Biochemist: The target is a kinase from Halobacteria, possibly one domain of a longer protein, and the binder is a 66-residue minibinder. Here are the two starting sequences.
Target: MDEGRGAESAGERGGATGRSVTEGATGRLVVVCGLPGVGKTLVSERIADRLDATLLRTDVVRKELYADPAYTPEEREAVYEELFSRARRRVEDGTDAVLDATFRTRADRERAAAVGAPLEVVRVVCDAAVVRERIAAREDDESDADFDVYLQFRDRFEPLERRHRTVDNSGSVDSTRRQVDELF
Starting binder: SKYTKEEEDMMLYYKLLREFRREVKEKGDEKAKELMEKYNEGIPEGLMDSMNELVGFVRFLLKELS

Modelled complex:
């Protein structure tokens, strides 16, 4: 049990006490993964609302750490480390946490598991034909080149071999939200 | 909103990417080639984990190019 965190160092309860983790007080960790553009943010926001959870996003953390990000491997590592550090503090305080990032690699997903909280993995998917249509509807020219970029992201996504739930964002916003509500 | 936040970011990303490609082609100098290579490396290395970060990356490249 990690006793090194001050559960009350933030203003959640207005006071500070010694660190302790008890059964039933530990929050769960929800990893929302999927390719850029499939609808992860819609799903992660809905999950966080349903659970009254802290939503932690790599894009938000990056902007907090770097006034002028350069998008280097070193920055990415720092962002993920901070993401997991915040997640750990929240779950140890008894708050659920939702992590919104691509989680492209098995290694990053295993780091989430190493936090030690009850883990739920939610994969967000969207039919490639729907993604292509959404890309084309906003941009008249170069839509095929833009879709090729999406396919590169797909090709680099390491298989998700861990137990997970799936949310399909190929339909309406309401349909996606109903799927989340059935899971949480 | 008519579009989700992620869809808006996706639209913005592709708009900026087209602008970046056009600027690289027009300048054609060593800096432009260097920045195009940085873009091409950043995508397969998975350095951006969201549409918002992809937007930020292209903005960074456009700033460096200017």
């Amino acid at each position: 049990m990690d006793e090194g965190r001050g559960a009350e160092s933030a203003g959640e309860r207005g006071g500070a006490t010694g660190r302790s983790v008890t059964e039933g007080a530990t929050g769960r960790l929800v990893v929302v993964c999927g390719l850029p553009g499939v609808g992860k943010t819609l799903v992660s926001e809905r999950i966080a609302d349903r659970l009254d959870a802290t939503l932690l996003r790599t894009d938000v953390v990056r902007k907090e750490l770097y006034a002028d990000p350069a998008y280097t491997p070193e920055e990415r590592e720092a962002v993920y480390e901070e993401l997991f550090s915040r997640a750990r503090r929240r779950v140890e305080d008894g708050t659920d946490a939702v992590l919104d990032a691509t989680f492209r690699t098995r290694a990053d997903r295993e780091r989430a598991a190493a936090v030690g909280a009850p883990l739920e993995v939610v994969r967000v998917v969207c039919d490639a034909a729907v993604v292509r249509e959404r890309i084309a509807a906003r941009e008249d020219d170069e839509s095929d080149a833009d879709f090729d970029v999406y396919l590169q992201f797909r090709d680099r996504f390491e298989p998700l071999e861990r137990r997970h739930r799936t949310v399909d964002n190929s339909g309406s916003v309401d349909s996606t939200r109903r799927q989340v509500d059935e899971l949480f | 909103s008519k579009y989700t936040k992620e869809e808006e970011d996706m639209m913005l990303y592709y708009k900026l990417l087209r602008e970046f490609r056009r600027e690289v082609k027009e300048k054609g100098d060593e800096k432009a080639k260097e920045l195009m290579e940085k873009y091409n490396e950043g995508i397969p290395e998975g350095l951006m984990d969201s549409m918002n970060e992809l937007v930020g990356f292209v903005r960074f490249l456009l700033k460096e190019l200017s």
How does the binder sit?

Structural biologist: Three helices cover a groove beside the target's glycine-rich loop, a segment that typically holds ATP's phosphates in such kinases. On helix 1, binder Glu6 hydrogen-bonds to that loop's backbone, Glu7 pairs with target Arg134, and Arg18 and Arg21 meet target acids. Helix 2 lies near target Phe153 and Arg156. The following loop and helix 3 bring binder Asp49, Glu53 and Leu54 to target Arg76, Arg62 and Phe153. Both the structures and the binding outcomes we discuss are computed from models of the complex, not measured.

Biochemist: Take D49L/E53Y first. What do the two acids do?

Structural biologist: Asp49, in the loop before helix 3, forms a salt bridge with target Arg76 and hydrogen-bonds to Tyr80 and Thr102. Glu53, on helix 3, forms one with Arg62. The double substitution is predicted to be strongly deleterious, so the starting design remains the incumbent. The model finds no reliable placement for the variant, leaving no new contacts to read. Losing two negative charges opposite arginines is a likely reason, but the pair can't be separated.

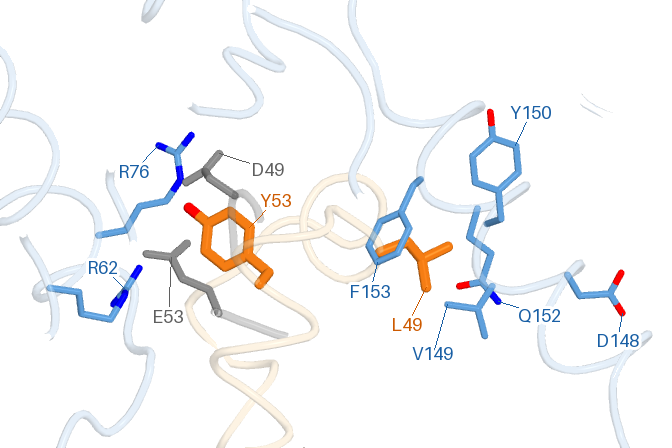
Close-up of D49L/E53Y laid onto the earlier pose, with the old side chains gray, the new ones orange and target residues including Arg62, Arg76 and Phe153 blue. Each close-up shows one of several predicted models, with close polar atoms joined by dashes; the text follows the consensus of the predictions, so the two can differ.

Biochemist: And E7D, on helix 1?

Structural biologist: Glu7 holds a salt bridge with target Arg134. Shortening it is predicted to be neutral, and the incumbent stays. Asp7 keeps the salt bridge, presumably because the charge is unchanged.

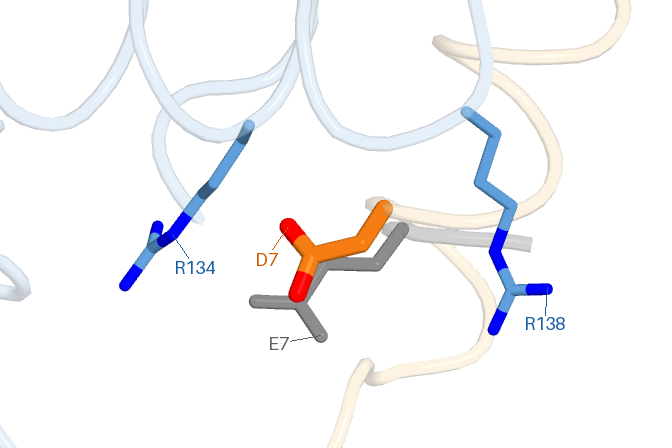
Close-up of E7D with target Arg134 and Arg138.

Biochemist: Next is F60Y, toward the end of helix 3.

Structural biologist: Phe60 rests against target Ala70. Computed binding goes up with tyrosine, and this variant becomes the incumbent. Tyr60 touches both Ala70 and Tyr71, while Glu53 gains a hydrogen bond to target Thr58. Perhaps this spot suits an aromatic ring that also carries a polar group.

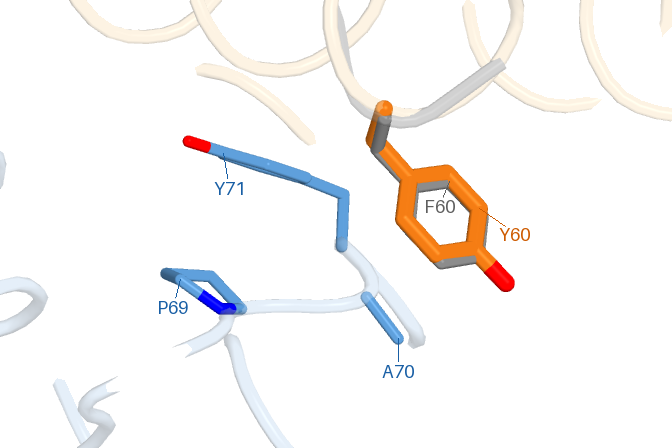
Close-up of F60Y with target Pro69, Ala70 and Tyr71.

Biochemist: On helix 2, what about P44Y?

Structural biologist: Pro44 makes only marginal contact with target Arg104 and Arg156. The substitution is computed to be favorable, and it is carried forward. Tyr44 lies against Arg156 and hydrogen-bonds to it through both backbone and side chain. A larger, aromatic side chain with a hydroxyl plausibly gives that arginine more to hold.

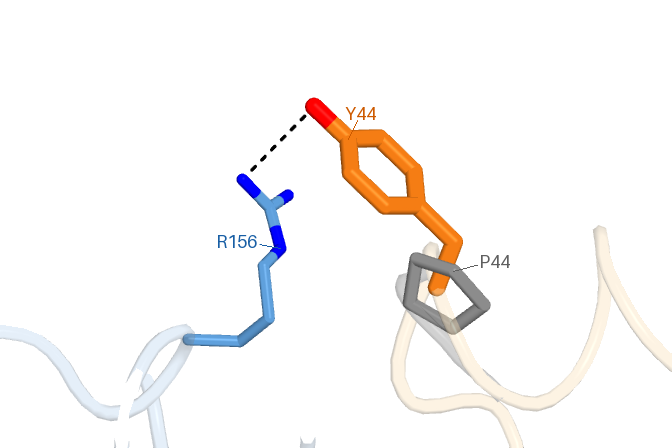
Close-up of P44Y with target Arg156.

Biochemist: Does L54I matter, given that the two side chains are the same size?

Structural biologist: Leu54, on helix 3, sits against target Pro36 and Phe153. Computed binding goes down sharply, so the incumbent is kept. Ile54 still touches both residues, so its own contacts don't explain the drop. Elsewhere, Tyr44 loses its side-chain hydrogen bond to Arg156 and Asp49 loses some of its hydrogen bonds. The different branching may disturb the fit, but that is only a guess.

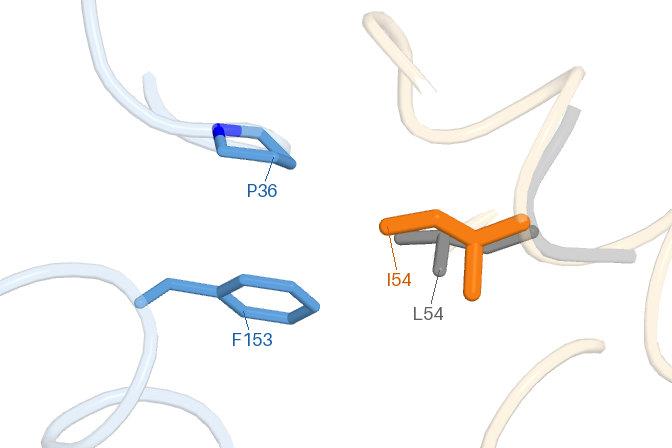
Close-up of L54I with target Pro36 and Phe153.

Biochemist: Then Y13F, which strips a hydroxyl from helix 1.

Structural biologist: Tyr13 only grazes target Val149 and Phe153. The substitution is predicted to be neutral, and the incumbent is unchanged. Phe13 settles against Val149, as does neighboring Tyr14. The hydroxyl had no recorded hydrogen bond to the target, which may be why losing it costs nothing.

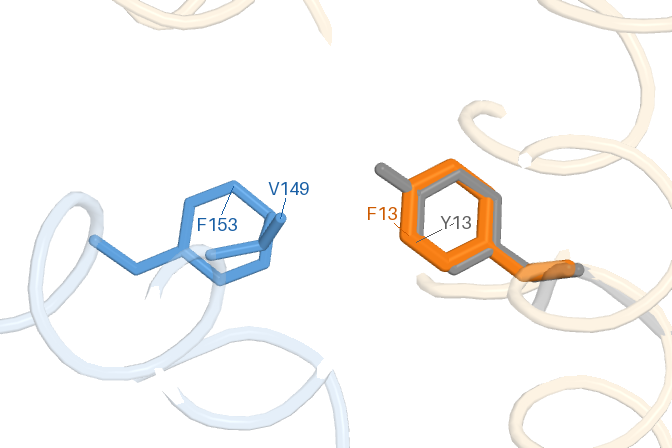
Close-up of Y13F with target Val149 and Phe153.

Biochemist: S50A is another small trim, this time in the loop.

Structural biologist: Ser50 has slight contact with target Pro36, Asp59 and Thr102. Even so, the variant is computed to be highly unfavorable and is dropped. Ala50 gains a backbone hydrogen bond to Thr102, but on helix 2 Tyr44 loses both hydrogen bonds to Arg156 and Ile43 comes away from Phe153. The direct contacts don't account for so large a fall; the loop may need serine's polar group.

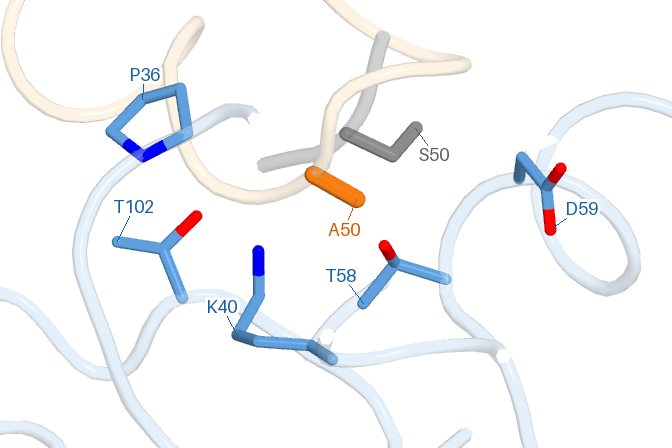
Close-up of S50A with target Pro36, Lys40, Thr58, Asp59 and Thr102.

Biochemist: What of M51A, at the start of helix 3?

Structural biologist: Met51 covers target Pro36 and Gly37. Cutting it back is predicted to be neutral, and the incumbent holds. Ala51 scarcely reaches either residue, and Asp49 loses its salt bridge with Arg76, yet Met10 now reaches Gly37 and Tyr13 reaches Val149. Those gains may offset the losses.

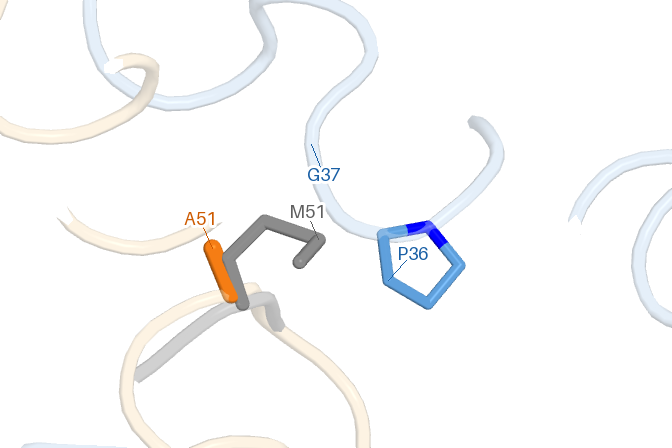
Close-up of M51A with target Pro36 and Gly37.

Biochemist: Now a pair, L47Q/F57W.

Structural biologist: Leu47, in the loop, lies against target Thr72 and Pro73, and its backbone hydrogen-bonds to Arg62. Phe57, on helix 3, lies against Tyr71. Together the substitutions are predicted to be deleterious, and the incumbent stays. Gln47 keeps only Pro73, while Trp57 still meets Tyr71. A polar side chain may suit Leu47's nonpolar surroundings poorly, though this variant can't divide the blame.

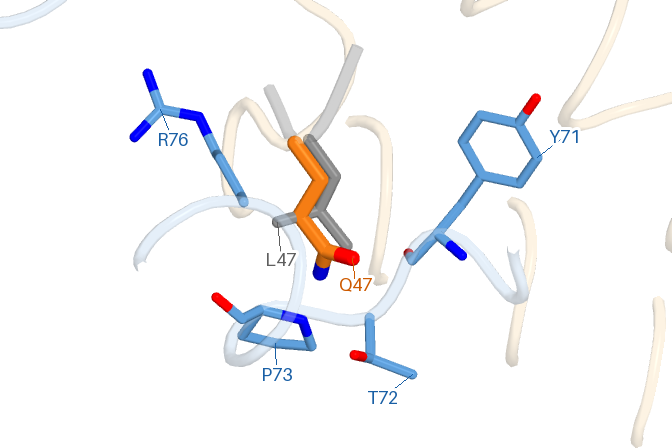
Close-up of L47Q from the L47Q/F57W variant, with target Tyr71, Thr72, Pro73 and Arg76.

Biochemist: Another pair: M10Q/M51S, on helices 1 and 3.

Structural biologist: Met10 lies against target Arg134, and Met51 against Pro36 and Gly37. Computed binding goes up, making this the new incumbent. Gln10 hydrogen-bonds to Arg134 and touches Gly37; Ser51 hydrogen-bonds to Gly37's backbone. Tyr14 also gains a hydrogen bond to the backbone of Tyr150, although Asp49 loses its salt bridge with Arg76. Polar groups probably suit this surface better than two methionines, but the shares are unresolved here.

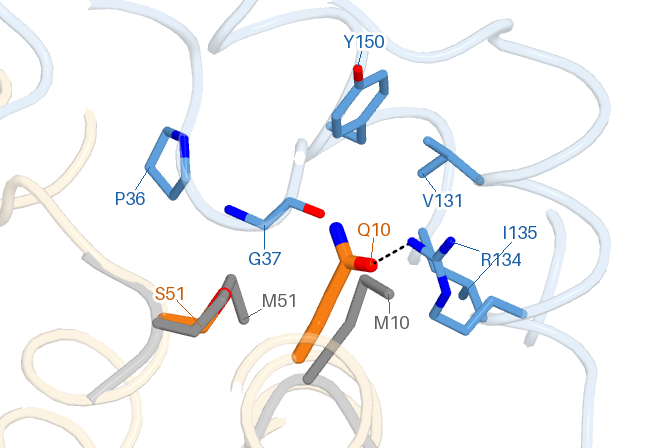
Close-up of M10Q/M51S with target Pro36, Gly37, Val131, Arg134, Ile135 and Tyr150.

Biochemist: How does E6T fare on that background?

Structural biologist: Glu6, on helix 1, hydrogen-bonds through its side chain to the backbone of target Lys40, Thr41 and Leu42. Replacing it is computed to be unfavorable, so the glutamate stays. Thr6 rests on Gly37 and Gly39 but makes none of those hydrogen bonds. Threonine is shorter and uncharged, which likely explains much of the loss.

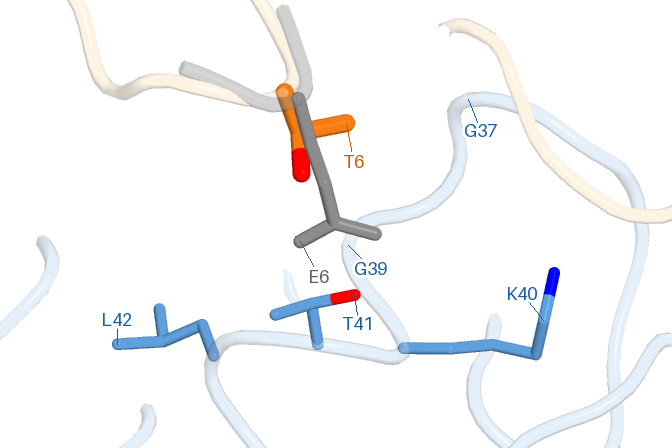
Close-up of E6T with target Gly37, Gly39, Lys40, Thr41 and Leu42.

Biochemist: Does Y13F read differently now?

Structural biologist: Tyr13 still only skims target Val149 and Phe153. The substitution is again predicted to be neutral, and the incumbent is retained. Phe13 lies against both residues, while Gln10 loses touch with Gly37. As before, the ring seems sufficient without its hydroxyl.

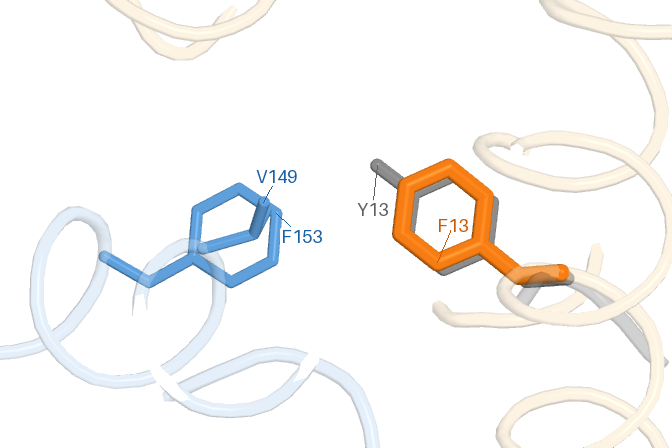
Close-up of Y13F in the newer background, with target Val149 and Phe153.

Biochemist: F57Y changes helix 3's aromatic residue by itself. What then?

Structural biologist: Phe57 lies against target Tyr71. Computed binding goes down, and the incumbent remains. Tyr57 keeps that contact, but Gln10 loses Gly37 and Tyr14 loses its hydrogen bond to Tyr150. Perhaps the site has little tolerance for anything beyond a plain phenyl ring, which would also fit the earlier tryptophan variant.

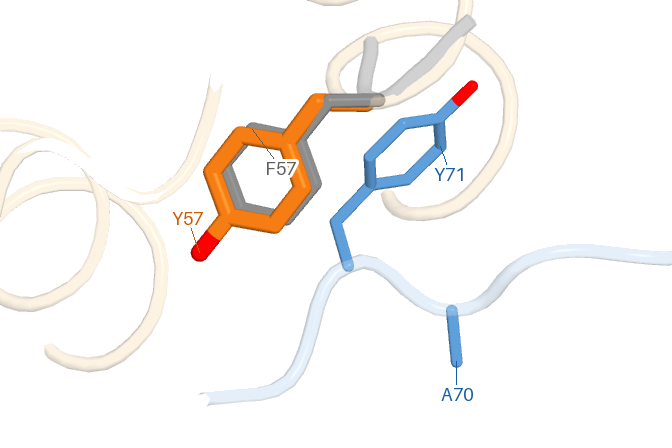
Close-up of F57Y with target Ala70 and Tyr71.

Biochemist: And E45D, on helix 2?

Structural biologist: Glu45 meets target Arg104 through a backbone hydrogen bond. The shorter acid is predicted to be neutral, and the incumbent doesn't change. Asp45 hardly touches Arg104, so that contact seems to carry little weight.

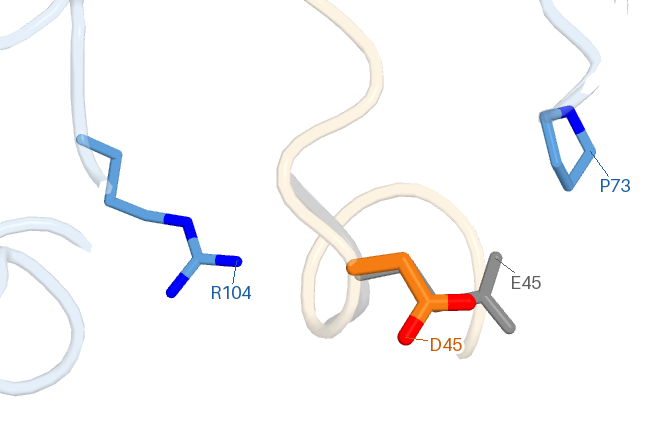
Close-up of E45D with target Pro73 and Arg104.

Biochemist: Finally, Q10M restores methionine while leaving Ser51 in place.

Structural biologist: Gln10 touches target Gly37 and hydrogen-bonds to Arg134. The reversal is predicted to be deleterious, so Gln10 is kept. Met10 lies against Pro36 and Gly37 but loses the hydrogen bond, as a nonpolar side chain would. Asp49 regains its salt bridge with Arg76, evidently without making up the difference. This isolates a benefit for glutamine at position 10, at least beside Ser51.

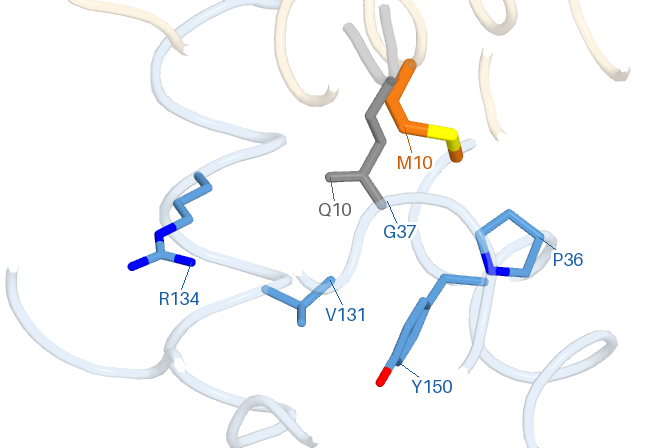
Close-up of Q10M with target Pro36, Gly37, Val131, Arg134 and Tyr150.

Biochemist: So which design finishes on top?

Structural biologist: The one carrying M10Q, P44Y, M51S and F60Y, which is predicted to bind far better than the start.
Final binder: SKYTKEEEDQMLYYKLLREFRREVKEKGDEKAKELMEKYNEGIYEGLMDSSNELVGFVRYLLKELS

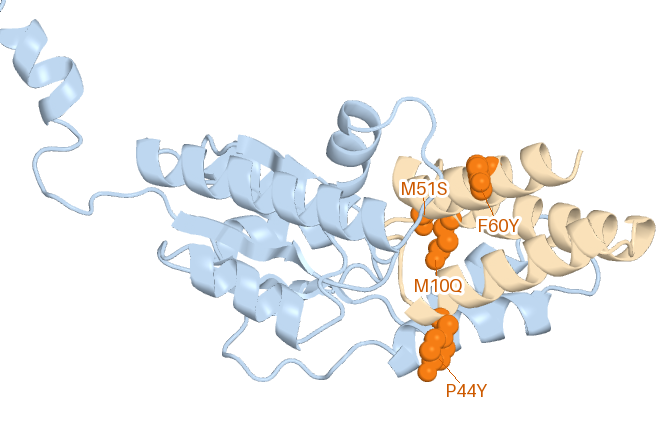
The whole final complex, with the target pale blue, the binder pale orange and the side chains that differ from the start shown as orange spheres.

Biochemist: What does this target want from a binder?

Structural biologist: The predictions favor matching its charges and polar backbone while keeping a few nonpolar anchors. Near the glycine-rich loop, position 6 needs glutamate's reach and charge, and position 10 favors glutamine over methionine. Serine at 51 is acceptable, but its own benefit is untested. Opposite Arg134, either acid works at position 7. Tyrosine serves well at 44, against Arg156, and at 60, by Ala70.

Position 54 wants leucine specifically, 57 wants phenylalanine, and 50 wants serine, even though contacts alone don't explain these preferences. Positions 13 and 45 tolerate the conservative changes tried. Avoid removing the acids at 49 and 53 together, and be wary of a polar side chain at 47; since those substitutions came in pairs, the importance of each residue alone remains open.